# A minibinder against a Bacillaceae sigma-70 region 4 protein

Target, an RNA polymerase sigma-70 region 4 domain-containing protein from Bacillaceae: MLDTFILYNDLCLEIEILKEQLNLAESEREQWWMGGRLFHTVPMDNAAERFDRLSNKIERVEALLKKKEETKRRVESLMNNYEELPRKIAYLRFVQGRSLKEIASELNYSHQYVRKVMSQMKRAM

Starting minibinder, 82 residues: MSKKEKHVEILLEGLEFLRFQAKKVKKVAPNLTDEVKGMERMIDRLEYTLKTDPNISKKSRIKIGMQIVGLILILLPMLKNA

Predicted starting complex, target first:
């Protein structure tokens, strides 16, 4: 039980870090493409090599991200006892610090319904 | 109230809820007491961090939020099965 909680939290953090790494690598790769700021700072074959190295890195990060997201879904299935909606609301509430009104707007539910789900989750005992 | 202050208040509220539920698990399922005590120590540490660090980073608040979600997913099934 506690080990599953630790695994899930570590997975979520790793996924967010990988997403940031992917965004940075994709942005850097664009700088080495023909319209990019860095393309003209080196000979063309060196710019192509740097573009290709970043493309290989991006592919590896994408593959790792896919595997970790699959593992996250499996861990969520094993933890099991919550419907998707209460888990989503809890994530938006505690991880993102949103008000219940903001959560309702984002998920396209009424504010009262979101409050009911939160209340039911708190009383689930 | 700033976004940081609002987020910290939300996190403290979640930790208080989890502490209450952890005490309830120990009462209705005494065989889980040692595992729940570990969770209570985590709750205490997180609460202390939030109350004593006025400059807590967004990354740290997100991490604490993830720990709260994880504890919810673990503790509430324990109560349902008790």
């Amino acid at each position: 039980m506690l080990d599953t909680f630790i695994l899930y939290n570590d997975l979520c953090l790793e996924i967010e870090i990988l997403k940031e790494q992917l965004n940075l690598a994709e942005s850097e790769r664009e700088q080495w493409w023909m319209g990019g700021r860095l393309f003209h700072t080196v000979p063309m074959d060196n710019a192509a090599e740097r573009f290709d190295r970043l493309s290989n890195k991006i592919e590896r990060v994408e593959a790792l991200l896919k595997k970790k997201e699959e593992t996250k879904r499996r861990v969520e299935s094993l933890m099991n006892n919550y419907e998707e909606l209460p888990r989503k609301i809890a994530y938006l509430r505690f991880v993102q610090g949103r008000s219940l009104k903001e959560i309702a707007s984002e998920l396209n539910y009424s504010h009262q319904y979101v409050r009911k789900v939160m209340s039911q989750m708190k009383r689930a005992m | 109230m700033s976004k940081k202050e609002k987020h910290v208040e939300i996190l403290l509220e979640g930790l208080e809820f989890l502490r209450f539920q952890a005490k309830k698990v120990k009462k209705v399922a005494p065989n889980l007491t040692d595992e729940v005590k570990g969770m209570e120590r985590m709750i205490d540490r997180l609460e202390y961090t939030l109350k004593t660090d006025p400059n807590i980073s967004k990354k740290s608040r997100i991490k604490i939020g993830m720990q709260i979600v994880g504890l919810i997913l673990i503790l509430l099934p324990m109560l349902k099965n008790a």

Binder helices 1 and 3 initially met around target Phe94, enclosing its ring with Ile10, Leu11, Ile68 and Ile72. Binder His7 hydrogen-bonded to the backbone of that phenylalanine, and binder Glu13 formed a salt bridge with target Arg93. Both helices extended to the target's C-terminus, and helix 3 also lay against its N-terminal helix.

All structures and binding outcomes described here were computed, and none was measured. Each candidate was made from the template, meaning the best design up to that point, and compared with it.

## Contacts around the target's C-terminus

The Phe17Met + Ile62Val candidate was predicted to be a stronger binder than the starting design. Binder Phe17 had rested against target Lys122, and the flexible methionine kept that contact while also reaching target Phe94. Binder position 62 only grazed target Val95 with either side chain. As the pose shifted, binder Gln21 gained a hydrogen bond to the backbone of target Met121, and binder Lys24 moved its backbone bond from target Met125 to Arg123. Methionine may have let helix 1 settle more closely, although neither change was tested alone. The pair became part of the template.

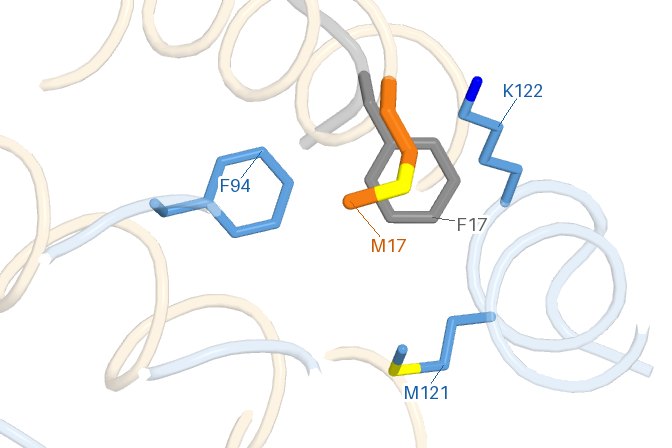
Phe17Met, with the old side chain in gray, the new one in orange, and target Phe94, Met121 and Lys122 in blue. Dashes in these pictures mark polar contacts in a single prediction; a bond that most other predictions lack is treated as absent in the text.

The Leu11Ile + Lys24Leu candidate was expected to keep roughly the template's affinity. Binder Ile11 made a fainter contact with target Phe94 than leucine had, and binder Leu24 gave up the hydrogen bond to the backbone of target Arg123. The binder moved, however, bringing helix 3 against target Phe5 and Met79, which may have offset those losses. Neither change was retained.

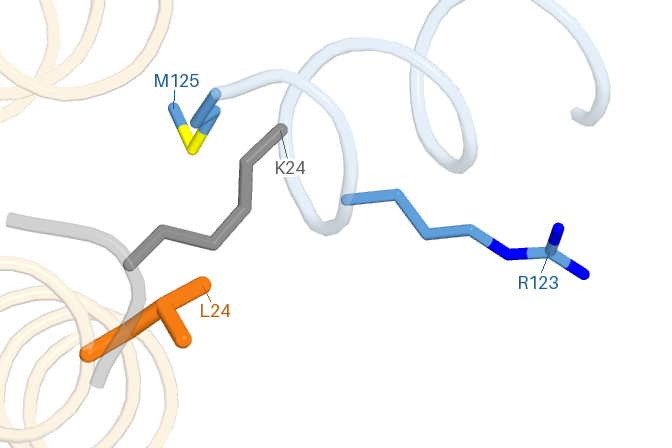
Lys24Leu, shown with target Arg123 and Met125.

Leu73Phe showed better binding in the model and was carried forward. The binder's leucine had touched target Arg87, whereas the aromatic ring covered Pro86 as well. In the adjusted pose, binder Val62, Met66 and Val69 also met target Glu16, Cys12 and Phe94, respectively. Since this change was made alone, the gain belonged to it, plausibly because a broad ring fitted this surface more fully.

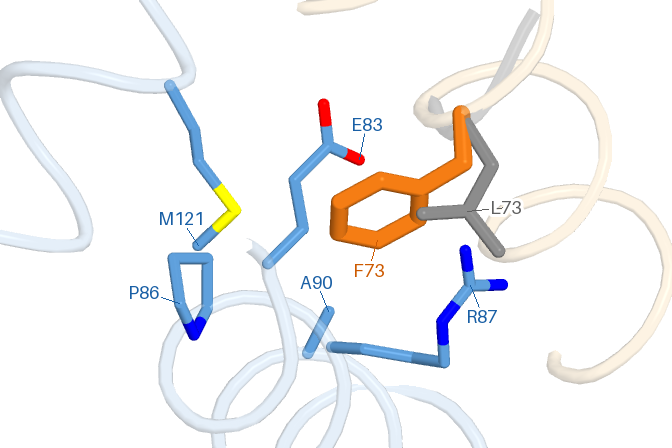
Leu73Phe near target Glu83, Pro86, Arg87, Ala90 and Met121, with the old binder overlaid on the new pose.

For Asn31His + Met39Leu + Leu76Ile, the computed call was far better, and all three changes entered the template. Binder Leu76 had lain against target Ala124 and Met125, while isoleucine, which branches closer to the backbone, engaged Met121 and Ala124. Binder Met17 lost touch with target Phe94. Positions 31 and 39, in a binder loop and helix 2, had no lasting contact with the target before or after. Ile76 offered the most direct explanation, but the other changes could have acted through the binder's fold.

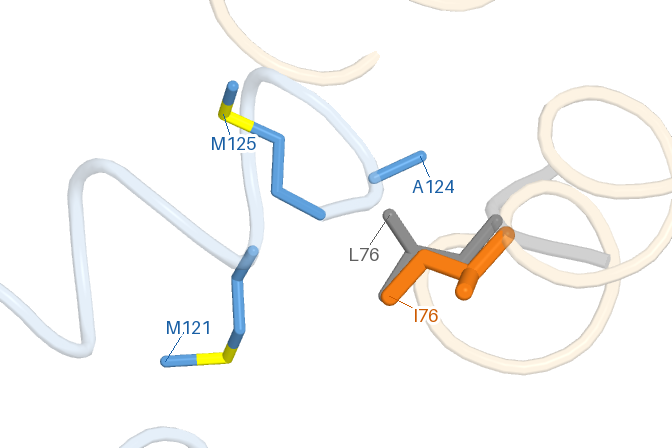
Leu76Ile, shown with target Met121, Ala124 and Met125.

## Binder position 20 and the middle of helix 3

Predicted affinity after Phe20Leu + Ile72Val stood far below that of the template. Binder Phe20 had leaned on target Lys122, a contact that leucine did not sustain. Shortening binder residue 72 took it off target Phe94 and onto Met125, and binder Gln21 lost its bond to the backbone of target Met121. Fresh contacts from binder Met17 to target Phe94 and Met125 apparently did not compensate. Either smaller side chain could have been responsible, and the pair was dropped.

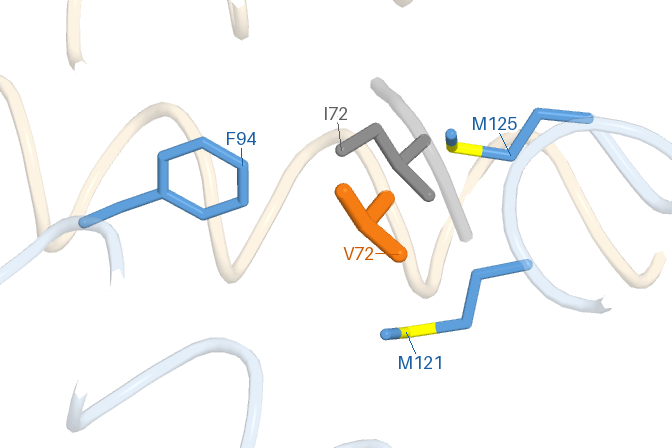
Ile72Val, shown with target Phe94, Met121 and Met125.

Phe20Val + Gly70Lys badly hurt modelled binding and was discarded. Valine at binder position 20 also failed to hold target Lys122. Binder Gly70 had sat just within reach of target Phe5 and Asn9, but lysine found no stable partner. The pose shifted, and helix 3 lost contacts with target Cys12, Glu16 and Ile17. Besides the missing ring, a long charged side chain may have been hard to accommodate where glycine had allowed a close approach.

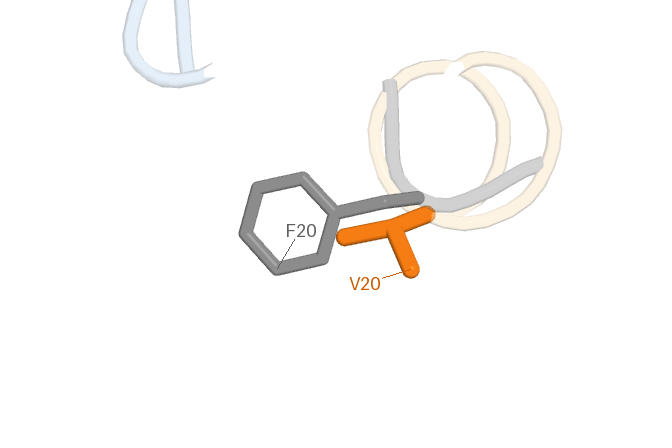
Phe20Val, with the old binder overlaid on the new pose and no target residue near enough to draw.

The Gly70Ala + Ile76Leu candidate was predicted to be a weaker binder than the template, which stayed in place. Binder Ala70 contacted target Glu76 and Met79 instead of brushing Phe5 and Asn9, reflecting a displaced pose. Binder Leu76 kept target Ala124 but lost Met121, and binder Phe20 came away from target Lys122. This was consistent with a preference for isoleucine at position 76, though the added methyl group at 70 could also have mattered.

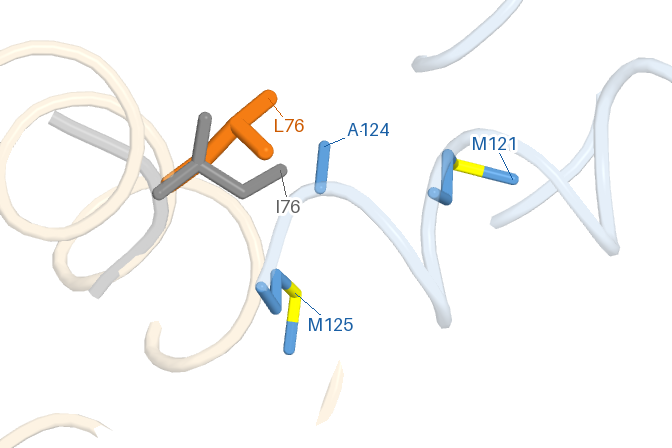
Ile76Leu near target Met121, Ala124 and Met125, with the old binder overlaid on the new pose.

## The patch around target Phe94 and its flanks

Ile10Lys + Glu13Asp was expected to lose a great deal of affinity and was not kept. Binder Ile10 had nestled against target Arg93, Phe94 and Gly97. Lysine traded target Phe94 for Arg98 and placed a positive charge close to Arg93. Meanwhile, binder Asp13, one carbon shorter than glutamate, no longer formed the salt bridge to that arginine. Together, the changes probably replaced attraction with repulsion while reducing the hydrophobic cover on the target's ring.

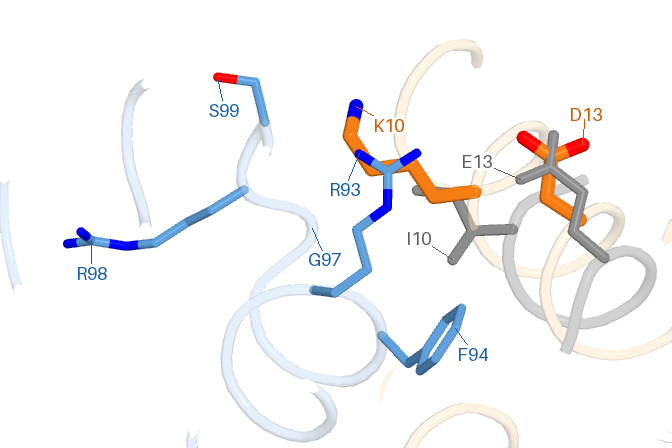
Ile10Lys + Glu13Asp, shown with target Arg93, Phe94, Gly97, Arg98 and Ser99.

Gly14Gln + Leu79Tyr showed much poorer predicted binding and was set aside. In the template, binder Gly14 had lightly touched target Phe94, and binder Leu79 had rested on target Ala124. The candidate could not be placed reliably on the target, so there were no new contacts to interpret. Crowding by either larger side chain was only a possibility.

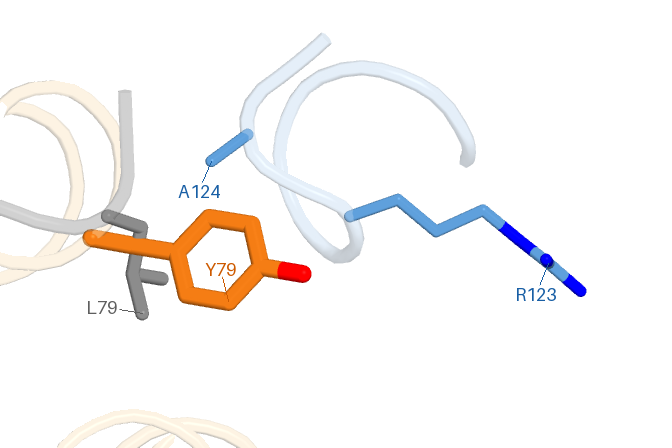
Leu79Tyr near target Arg123 and Ala124, with the candidate overlaid on the earlier design's pose.

For Lys24Glu + Lys63Met, the computed call was no appreciable difference, leaving the template as it was. Binder Lys24 had only a marginal contact with target Arg123 by this stage, and glutamate made no persistent one. Binder Met63 lay against target Leu13 and Ile17, where lysine had merely skimmed Leu13. Binder Gln67 gained target Asn9, while binder Val62 lost target Glu16. The added hydrophobic contact thus brought no net benefit in this pairing.

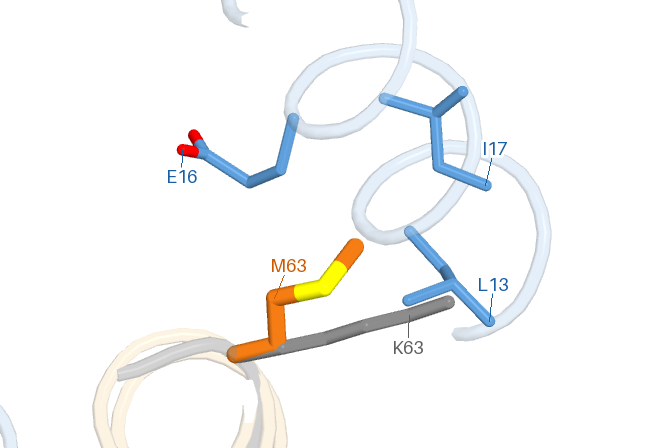
Lys63Met near target Leu13, Glu16 and Ile17, with the old binder overlaid on the new pose.

Modelled affinity after His7Phe + Lys63Leu fell below the template's, and the candidate was dropped. Binder Phe7 touched target Val95 and Gly97, but its nonpolar ring could not reproduce histidine's hydrogen bond to the backbone of target Phe94. Binder Leu63 made no sustained contact, and binder Leu11, Lys59 and Val62 parted from target Phe94, Ile17 and Glu16, respectively. The missing hydrogen bond was a likely contributor.

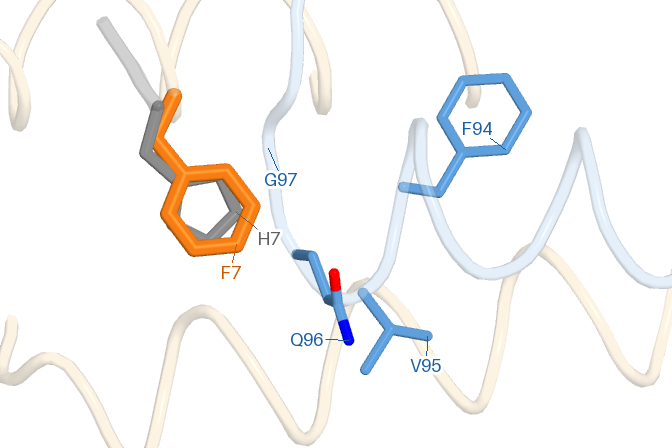
His7Phe, shown with target Phe94, Val95, Gln96 and Gly97.

## Across the three binder helices

Phe20Thr + Ile76Leu sharply reduced predicted binding and was not adopted. Small, polar binder Thr20 lost the contact with target Lys122, and binder Leu76 again held target Ala124 without Met121. Helix 1 instead engaged target Met125, with binder Gln21 transferring its backbone hydrogen bond there from target Met121. Leucine, valine and threonine at position 20 had all accompanied large losses, suggesting a need for the ring, although each came with another change.

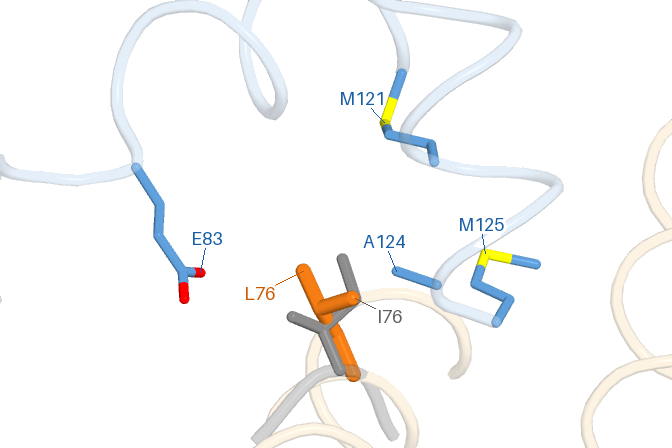
Ile76Leu, shown with target Glu83, Met121, Ala124 and Met125.

The Ile10Tyr + Gly70Leu candidate was computed to be a far weaker binder than the template and was discarded. Binder Tyr10 reached target Arg98 and Ser99 but left Phe94, while binder Leu70 pressed against target Phe5 and Tyr8. Farther away, binder Phe20 lost target Lys122, and the bond from binder Gln21 again moved from target Met121 to Met125. The extra bulk seemed to create new contacts at the expense of more useful ones.

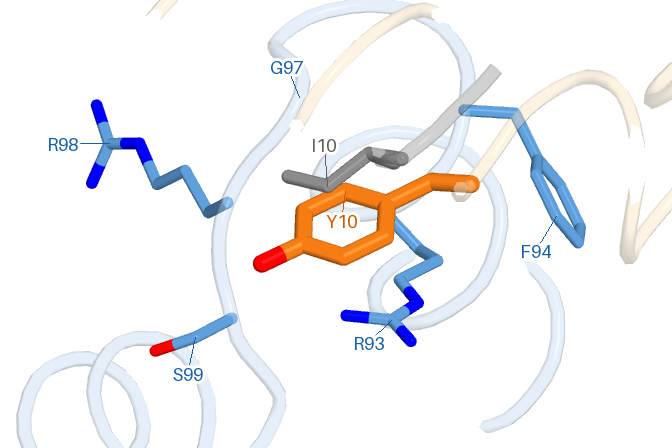
Ile10Tyr, shown with target Arg93, Phe94, Gly97, Arg98 and Ser99.

Thr49Ile was expected to leave affinity about where it was. This position in binder helix 2 had no regular contact with the target as either threonine or isoleucine, so the added hydrophobic surface presumably had nothing to engage. The template kept threonine.

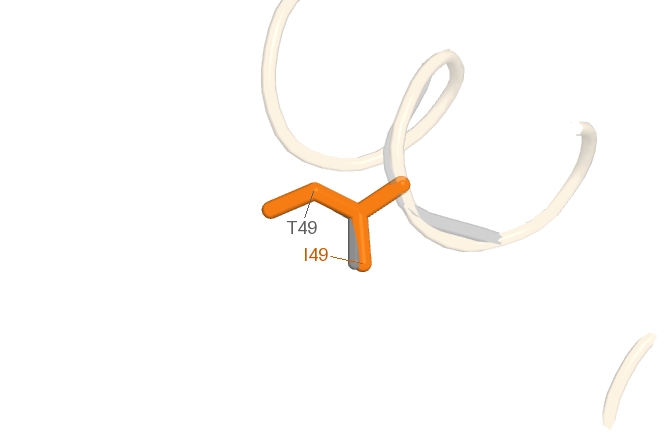
Thr49Ile, with the old binder overlaid on the new pose and no target residue near enough to draw.

Gln21Leu + Leu46Asn + Arg61Met showed much poorer binding in the model and was not retained. The amide of binder Gln21 had hydrogen-bonded to the backbone of target Met121 and Lys122, whereas leucine lacked a polar group and only brushed target Ala124. Binder positions 46 and 61 stayed out of the interface. Losing those bonds was a plausible cause, but a polar residue replacing Leu46 might also have disturbed the binder's fold.

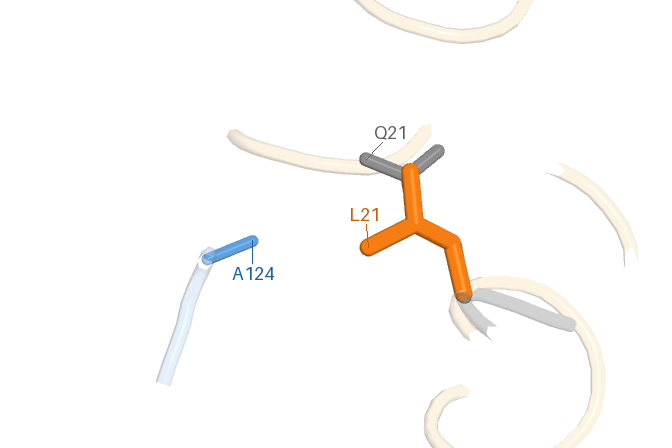
Gln21Leu near target Ala124, with the old binder overlaid on the new pose.

For His7Gln + Met66Phe, the predicted call was worse, so the template stood. Binder Gln7 bonded to the backbone of target Val95 instead of Phe94 and lost target Gly97. Binder Phe66 kept methionine's contacts with target Tyr91 and Val95 but not Cys12, and binder Phe73 came off target Ala90. The relocated bond, the more rigid side chain at 66, or both may have impaired the fit.

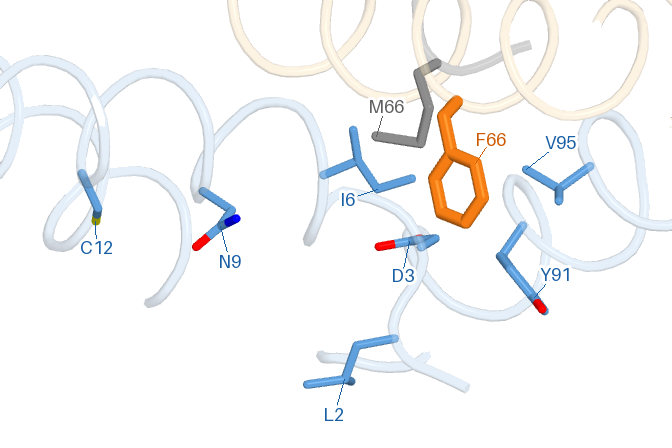
Met66Phe, shown with target residues including Asn9, Cys12, Tyr91 and Val95.

Computed affinity after Met17Gly stood far below the template's, and methionine was kept. Removing this binder side chain erased its contacts with target Met121 and Lys122. The pose shifted, binder Phe20 left target Lys122, and binder Gln21 lost its bond to target Met121. This lone change suggested that the side chain at 17 supported its neighbours' contacts too, and glycine may also have loosened the helix.

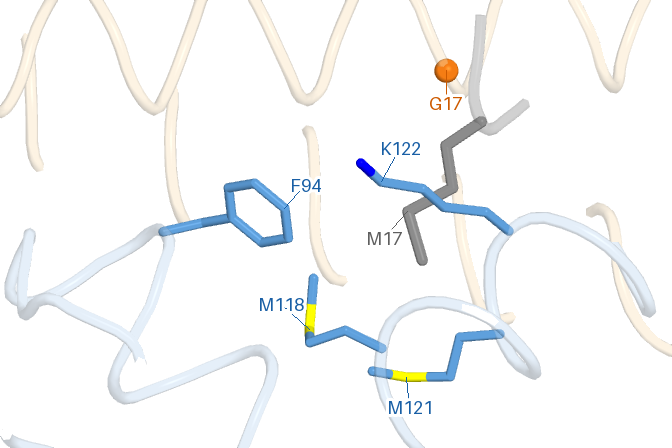
Met17Gly, shown with target Phe94, Met118, Met121 and Lys122.

Val25Ala + Leu79Ile helped predicted binding and became the template. Binder position 25 had no lasting target contact in either form, and binder Ile79 rested on target Ala124 as leucine had. Elsewhere, binder Val62 lost target Glu16. These contacts did not explain the gain or show which change produced it.

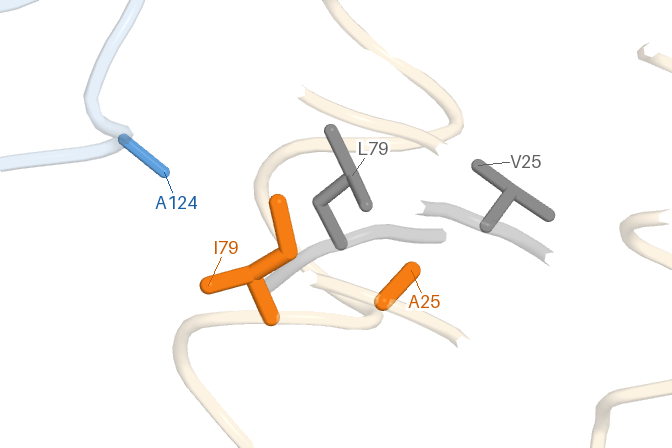
Val25Ala + Leu79Ile, shown with target Ala124.

## The whole interface

The best design overall was: MSKKEKHVEILLEGLEMLRFQAKKAKKVAPHLTDEVKGLERMIDRLEYTLKTDPNISKKSRVKIGMQIVGLIFILIPMIKNA

It carried Phe17Met + Val25Ala + Asn31His + Met39Leu + Ile62Val + Leu73Phe + Leu76Ile + Leu79Ile. Its interface was modelled with confidence, and it was predicted to bind far better than the starting design.

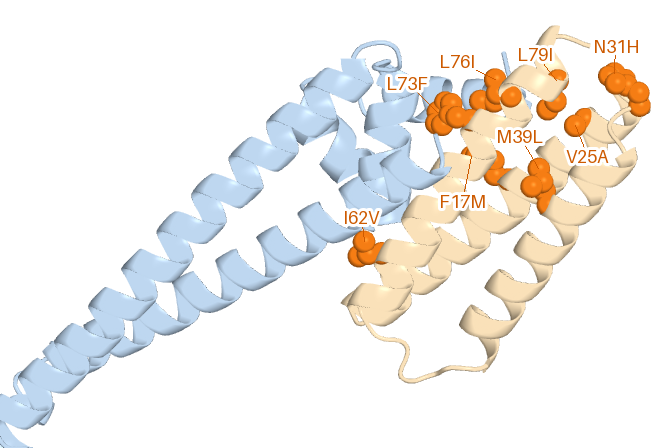
The final complex, with the target in pale blue, the binder in pale orange and side chains that differ from the start as orange spheres.

The predictions favored aliphatic cover for target Phe94 from binder Ile10, Leu11, Ile68, Val69 and Ile72, bordered by a backbone hydrogen bond from binder His7 and a salt bridge from binder Glu13 to target Arg93. Along target Met121 to Ala124, they favored a binder with flexible Met17, aromatic Phe20, hydrogen-bonding Gln21, and branched Ile76 and Ile79. Binder Phe73 supplied a ring against target Pro86 and Arg87, and binder Met66 lay against target Val95. Support was most direct for positions 17 and 73, which were changed alone.

The predictions argued against removing the side chain at binder position 17. With less certainty, because those changes came in combinations, they also disfavored shrinking binder residues 13, 20 or 72, replacing His7 or Gln21, putting lysine or tyrosine at 10, and enlarging Gly14, Gly70 or residue 79.